Stepwise Redesign of a Minibinder Against a RelE/StbE Toxin

The target was a type II toxin-antitoxin system mRNA interferase toxin of the RelE/StbE family, from Candidatus Paceibacterota.

Target sequence: MQIVYLPKTKKHLKKIDKKYLPRIFEAIELLVKTPDSGKSLVGRLHGKRSLKVWPYRVVYSIQPKQSLIVIEAVQHRKDIYR

Starting binder: QNASEEYNRPVATYVRAVVMTDHGVPVRLLFADGVSTIRWREPGRGEEELRRDLGRPLTRGELSAAVQTAMAVADAIDERLDRQ

Co-folded model of the target and the binder:
């Protein structure tokens, strides 16, 4: 499976404190082996998953027919009510 | 060495990550034998810009630096295209 960082996710990552980036990227890379390890999201984010990398979460989706993992957002946990 | 000897070792290139520019140009992270390389594609360029290194596992810092470099290349491509 391949990982795709969208333009908006690129922008999110540029705002993150650089000391957390190695952990975030390492956790994302592990999704290649275990794509379903993130928590399934509900509501308007139904069909997407969340990977915890404290103090951030990574929102992603899986496109199995294309063998893609799409990284859609990287957000600080306190900026989310979910 | 003859032409058949250029294939004396298998080279497995895996595209593991793509950073998409605002203009839809992919900047690809390539892994070969446990080493990451970063490429971008201009239309029609193909594989000639592929780089190869000796395989070894990436450190956490090396992975982070590689993705950050891909993001910087994506920005440079966007800036170049925005000037057109």
């Amino acid at each position: 499976m391949q990982i795709v960082y969208l333009p908006k996710t690129k922008k999110h990552l540029k705002k993150i404190d650089k000391k957390y980036l190695p952990r975030i990227f390492e956790a994302i890379e592990l999704l290649v082996k275990t794509p379903d390890s993130g928590k399934s999201l509900v509501g308007r984010l139904h069909g997407k998953r969340s990977l915890k990398v404290w103090p951030y979460r990574v929102v992603y989706s899986i496109q199995p027919k294309q063998s893609l993992i799409v990284i859609e957002a990287v957000q600080h946990r306190k900026d989310i009510y979910r | 060495q003859n032409a058949s000897e250029e294939y004396n070792r298998p080279v497995a290139t895996y595209v593991r990550a793509v950073v998409m520019t605002d203009h839809g140009v992919p900047v690809r992270l390539l892994f070969a034998d446990g080493v990451s390389t970063i490429r971008w594609r201009e239309p029609g360029r193909g594989e000639e810009e592929l780089r190869r290194d000796l395989g070894r596992p990436l450190t956490r810092g090396e992975l982070s630096a590689a993705v950050q470099t891909a993001m910087a290349v994506a920005d440079a491509i966007d800036e170049r295209l925005d000037r057109q």

All structures and binding outcomes described here were predicted by computation, and none was measured.

The first step was R60D/V67T, both in the binder's second helix. Arg60 had rested against target Pro22 and formed a salt bridge with target Glu26, while Val67 lay against target Phe25. The result was a large predicted loss, and the starting design remained the current lead. No reliable binding pose emerged. Aspartate may have repelled Glu26, and threonine would have put a polar hydroxyl beside an aromatic ring.

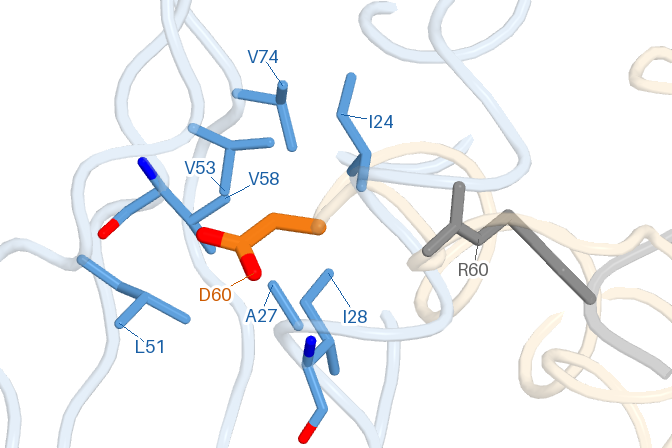
R60D overlaid on the starting pose, with the old side chain gray, the new one orange and target residues including Ile24, Ala27 and Ile28 blue. Only one of the repeated predictions is pictured each time, with dashes for its possible hydrogen bonds; only those that persist from model to model count as bonds in the text.

Next came V19I/V67A/A74R. Val19, on the binder's first strand, had contacted target Tyr5 and Lys10, Val67 had met target Phe25, and Ala74 had grazed Lys10. Predicted affinity was far lower, and the binder could not be placed with confidence. Alanine may have left Phe25 poorly covered, while arginine would have brought positive charge close to a lysine.

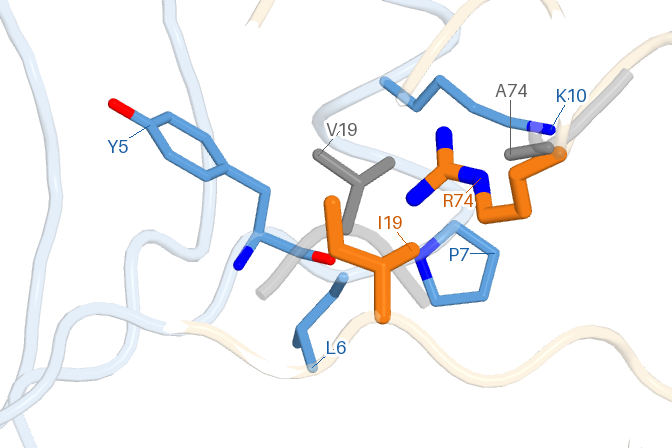
V19I and A74R on the starting pose, with target Tyr5, Leu6, Pro7 and Lys10.

The third step, A17L/L63H/A74W, changed Leu63, which lay against target Phe25 and Glu29, and two alanines: Ala17 near target Ile3 and Tyr5, and Ala74 near target Lys10. This variant was expected to be a much weaker binder. Its pose was uncertain, but the alanine sites may have lacked room for bulky replacements, and histidine is more polar than leucine.

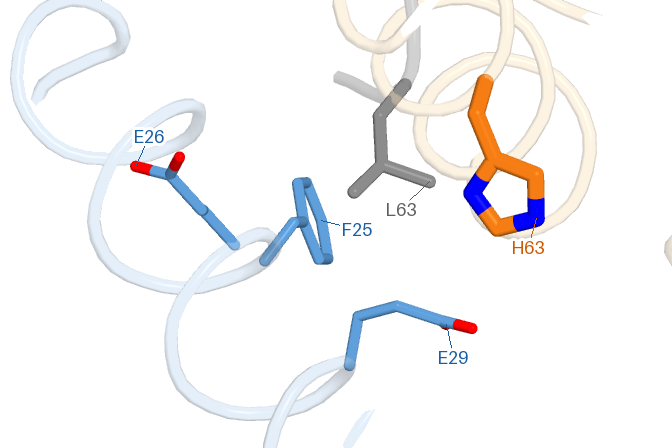
L63H on the starting pose, with target Phe25, Glu26 and Glu29.

The fourth step was V19I/S64P. Val19 had touched target Tyr5 and Lys10, and Ser64, in the second helix, had touched target Pro22. The pair gave a predicted gain and became the current lead. Ile19 kept both partners, while Pro64 reached target Phe25 and Glu26 as well as Pro22. Binder Gln68 gained contact with Phe25 and binder Ala74 with Lys10, although binder Arg60 left Pro22 and Glu26, and binder Leu63 left Phe25. Added nonpolar surface may have outweighed those losses, but neither swap could be credited alone.

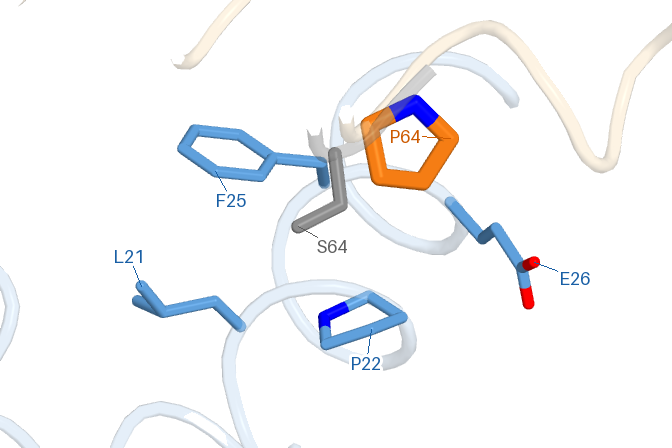
S64P with target Leu21, Pro22, Phe25 and Glu26.

On that background, P64G/Q68T/D78P altered the second helix. Pro64 had contacted target Pro22, Phe25 and Glu26, Gln68 had met Phe25, and Asp78 had formed a salt bridge with target Lys10. Predicted affinity was higher, and all three swaps passed into the current lead. Gly64 and Thr68 only brushed the target, and Pro78 made no lasting contact. Binder Arg16 lost its salt bridge to target Glu29, but binder Tyr7, Val11 and Val15 now met target Pro22, Glu26 and Glu29, respectively. Smaller side chains may have let the binder settle differently against this target helix.

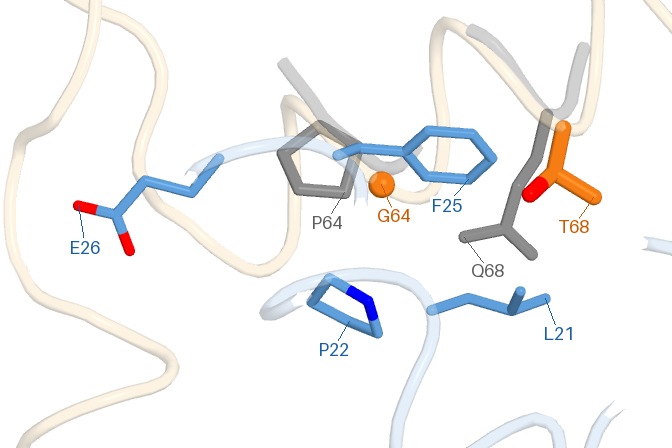
P64G and Q68T with target Leu21, Pro22, Phe25 and Glu26.

The sixth step was V11I/R60Q/M71V. Loop residue Val11 had touched target Glu26, and Arg60, beside target Pro22 and Arg23, was again paired with that glutamate. Met71, in the second helix, had nestled among target Tyr5, Lys10, Leu13 and Phe25. The variant was predicted to bind more weakly and was dropped. Ile11 still met Glu26, Gln60 offered it a hydrogen bond in place of the salt bridge, and Val71 contacted target Leu13 and Lys14. Losing the charge pair or methionine's reach to the aromatic rings could explain the decline.

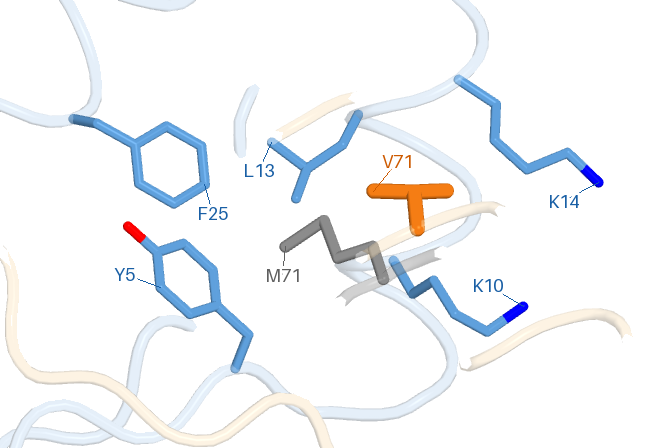
M71V with target Tyr5, Lys10, Leu13, Lys14 and Phe25.

R16W/M20V/M71F combined another swap at Met71 with two on the first strand. Arg16 had hydrogen bonded to target Gln2 and, backbone to backbone, to target Ile3. Met20 had made a backbone bond to target Tyr5 and touched target Val4 and Pro7. A large predicted loss followed. Phe71 kept methionine's partners, but Trp16 lost both hydrogen bonds, Val20 retained only its backbone bond, and binder Asp22 lost its salt bridge to target Lys11. Loosened strand pairing was a plausible cause.

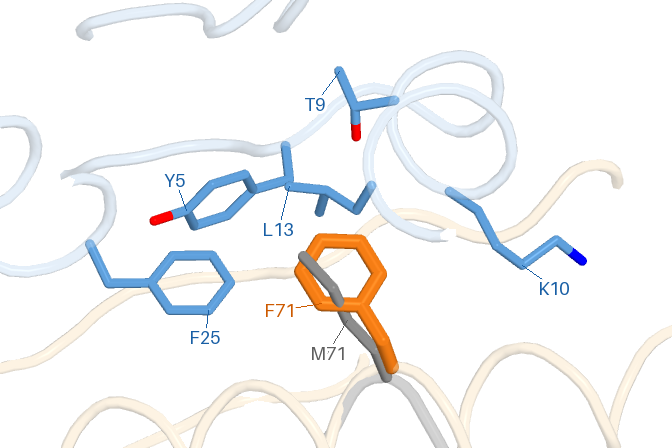
M71F with target Tyr5, Thr9, Lys10, Leu13 and Phe25.

The eighth step was R16D/G64S. Arg16 had bonded to target Gln2 and Ile3, while Gly64 had skimmed target Pro22 and Phe25. Predicted affinity fell sharply, leaving the current lead in place. Without a dependable pose, there were no contacts to show whether the charge reversal or the added serine side chain mattered.

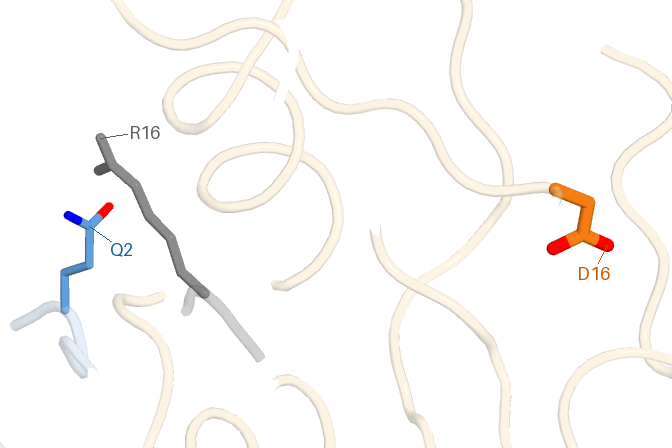
R16D overlaid on the lead's pose, with target Gln2.

L63V/M71V/D75Y ran along the second helix. Leu63 had contacted target Phe25, Glu26 and Glu29, Met71 had filled the site around target Leu13, and Asp75 had formed salt bridges with target Lys10 and Lys14. The design was predicted to bind much more weakly, and its placement was unresolved. Tyrosine could not replace the negative charge, and the shorter valines probably covered less nonpolar surface.

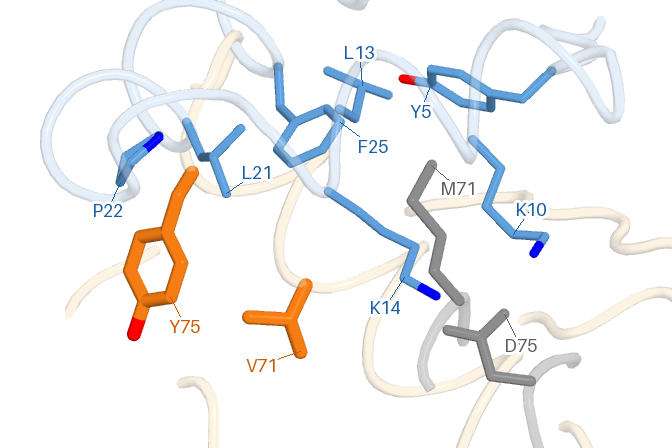
D75Y and M71V on the lead's pose, with target residues including Lys10, Leu13, Lys14 and Phe25.

The tenth step was Y7I/A17V/D22Y. Tyr7, in the first helix, had leaned on target Pro22, and Ala17 had lightly touched target Gln2, Ile3 and Tyr5. Loop residue Asp22 had met target Pro7 and paired with target Lys11. The predicted loss was large, with no trustworthy pose. Removal of the charge pair, crowding at the strand or loss of the ring against Pro22 could each have contributed.

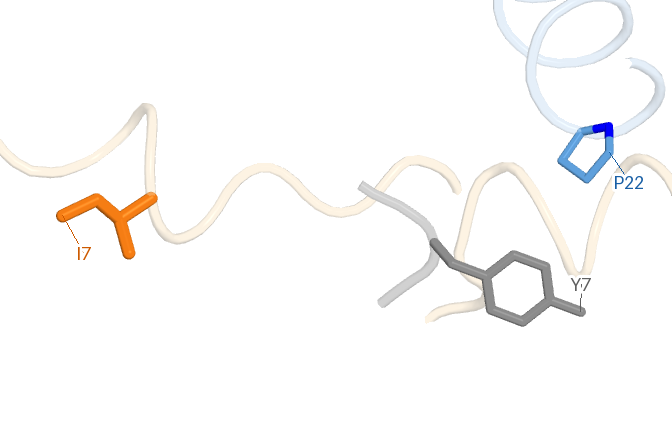
Y7I on the lead's pose, with target Pro22.

R9M/R60Y/A74L followed. Loop residue Arg9 had no steady partner, Arg60 had engaged target Pro22, Arg23 and Glu26, and Ala74 had sat against target Lys10. Predicted affinity was much lower. The binder shifted, with Met9 still unengaged, Tyr60 touching only Pro22 and Leu74 remaining on Lys10. Binder Val11 moved from Glu26 to Pro22. The missing salt bridge or the extra bulk at position 74 may have favored this displacement.

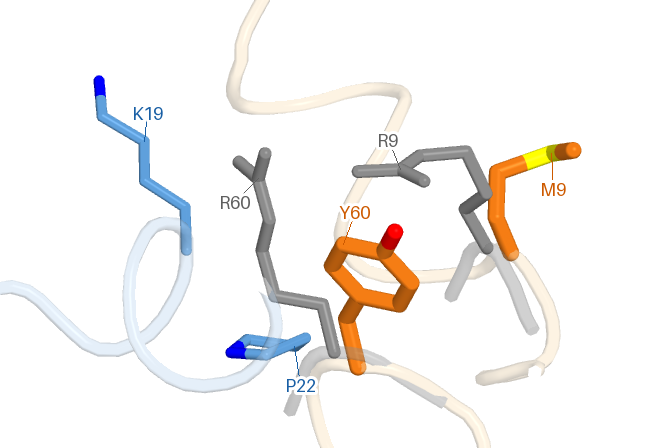
R60Y and R9M with target Lys19 and Pro22, the old binder overlaid on the new pose.

The twelfth step, R16D/I19V/G64S, repeated the eighth step's swaps and shortened Ile19, which had rested on target Tyr5. This too was expected to be a far weaker binder than the current lead. No convincing complex was predicted, so the cause remained unclear, but restoring valine did not rescue the other two swaps.

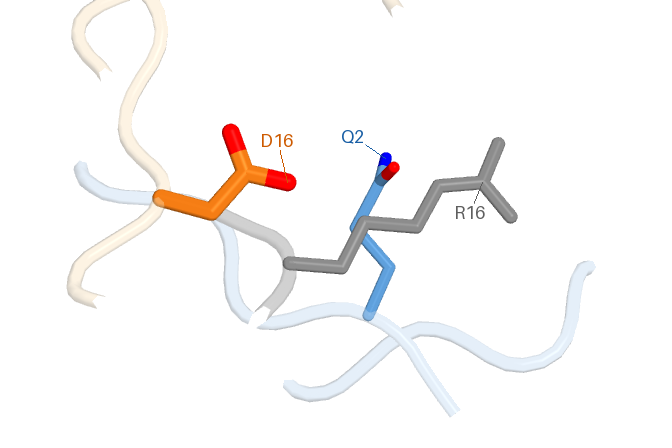
R16D and target Gln2, shown on the lead's pose.

R60L/L63N/M71A changed Arg60, the partner of target Glu26, together with Leu63 and Met71, which both touched target Phe25. The outcome was a steep predicted loss, and the binding geometry was uncertain. Removing a charge pair while making one hydrophobic residue polar and another small probably stripped away much of the helix's support.

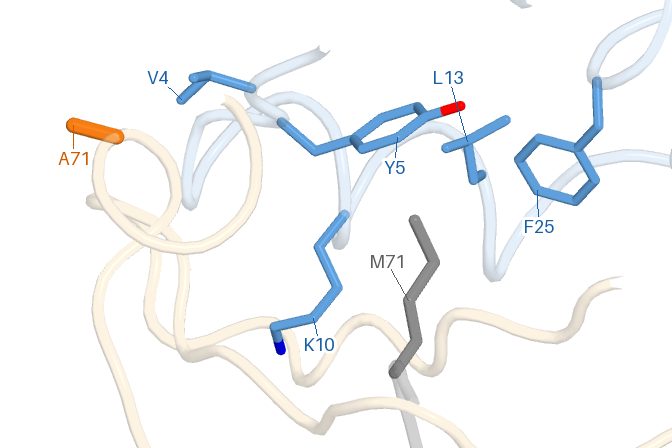
M71A on the lead's pose, with target Val4, Tyr5, Lys10, Leu13 and Phe25.

The fourteenth step was A17V/M20F/M71G. Ala17 had grazed the target strand, Met20 had covered target Val4 and Pro7, and Met71 had reached target Tyr5, Lys10, Leu13 and Phe25. Binding was predicted to be far weaker, with no well-defined pose. Glycine probably left a cavity and destabilized the helix, though the two strand swaps may also have fitted poorly.

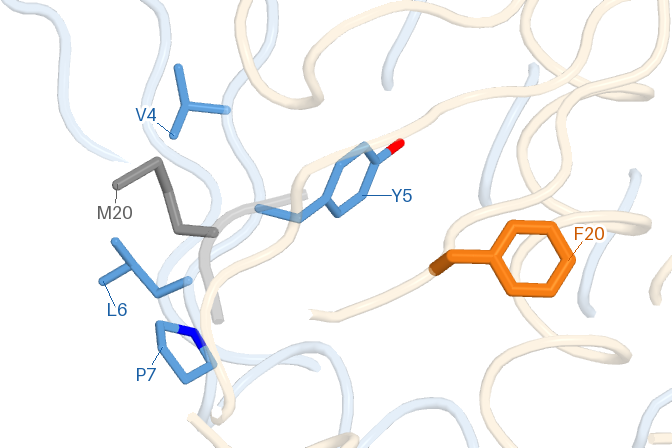
M20F on the lead's pose, with target Val4, Tyr5, Leu6 and Pro7.

R60F/L63R/M71F returned to the binder's arginine at target Glu26 and its leucine and methionine at target Phe25. Predicted affinity was again far lower, and no pose could be trusted. Phe71 had preserved local contacts in the seventh step, which hinted that the lost charge at 60 or the new charge at 63 mattered, although that earlier variant had also fared badly.

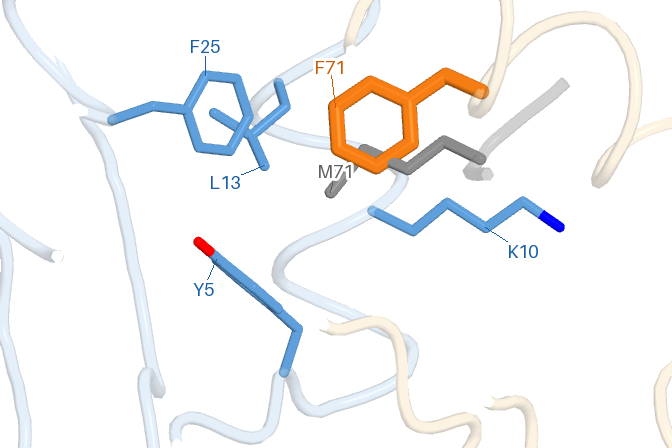
M71F with target Tyr5, Lys10, Leu13 and Phe25.

The sixteenth step was R16D/G64S/P78D. Arg16 had bonded to target Gln2 and Ile3, Gly64 had brushed target Pro22 and Phe25, and Pro78 had no stable contact. The variant was predicted to bind more tightly and became the current lead. Asp16 kept both hydrogen bonds, Ser64 lay against Pro22, and Asp78 only grazed target Lys10. P78D alone separated this design from the eighth step's, so it accounted for the reversal on that background. The contacts did not explain so large a difference. Removing proline may have steadied the helix, or the acid may have suited the nearby target lysines, yet the fifth step's predicted gain had included the opposite swap, so the benefit may depend on context.

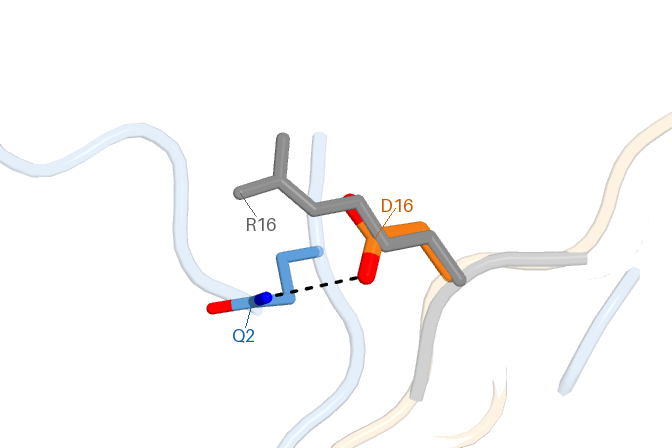
R16D with target Gln2.

This design was the best overall and was expected to be a much stronger binder than the start. Positions 64 and 78 had returned to their original residues, leaving R16D/V19I/Q68T as the net change.

Final binder: QNASEEYNRPVATYVDAVIMTDHGVPVRLLFADGVSTIRWREPGRGEEELRRDLGRPLTRGELSAAVTTAMAVADAIDERLDRQ

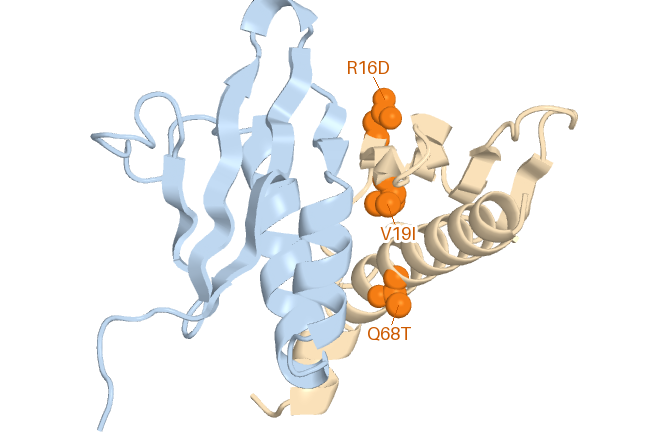
The final complex, with the target pale blue, the binder pale orange and side chains that differ from the start as orange spheres.

The predictions favored a binder that paired a strand with the target's Ile3 and Tyr5 through the backbones of binder positions 16, 18 and 20. Position 16 suited a side chain able to hydrogen bond to target Gln2, and both arginine and aspartate did so. Nonpolar binder Ile19 and Met20 covered target Tyr5 and Pro7. Along the binder's second helix, hydrophobic Leu63, Val67 and Met71 gathered around target Phe25, with the long, flexible methionine also reaching target Tyr5 and Leu13. Complementary charges bordered this patch: binder Asp22 with target Lys11, binder Asp75 with target Lys10 and Lys14, and binder Arg9 and Arg60 with target Glu26.

The favored design also had compact residues at binder positions 17, 64, 68 and 74, and aspartate in preference to proline at 78 when Asp16 and Ser64 were present. Because swaps came in groups, most single-position preferences remain inferences. Taken together, the predictions argued against enlarging the binder's Ala17 or Ala74, shrinking the hydrophobic helix residues or making them polar, and removing the charges at binder positions 22, 60 and 75.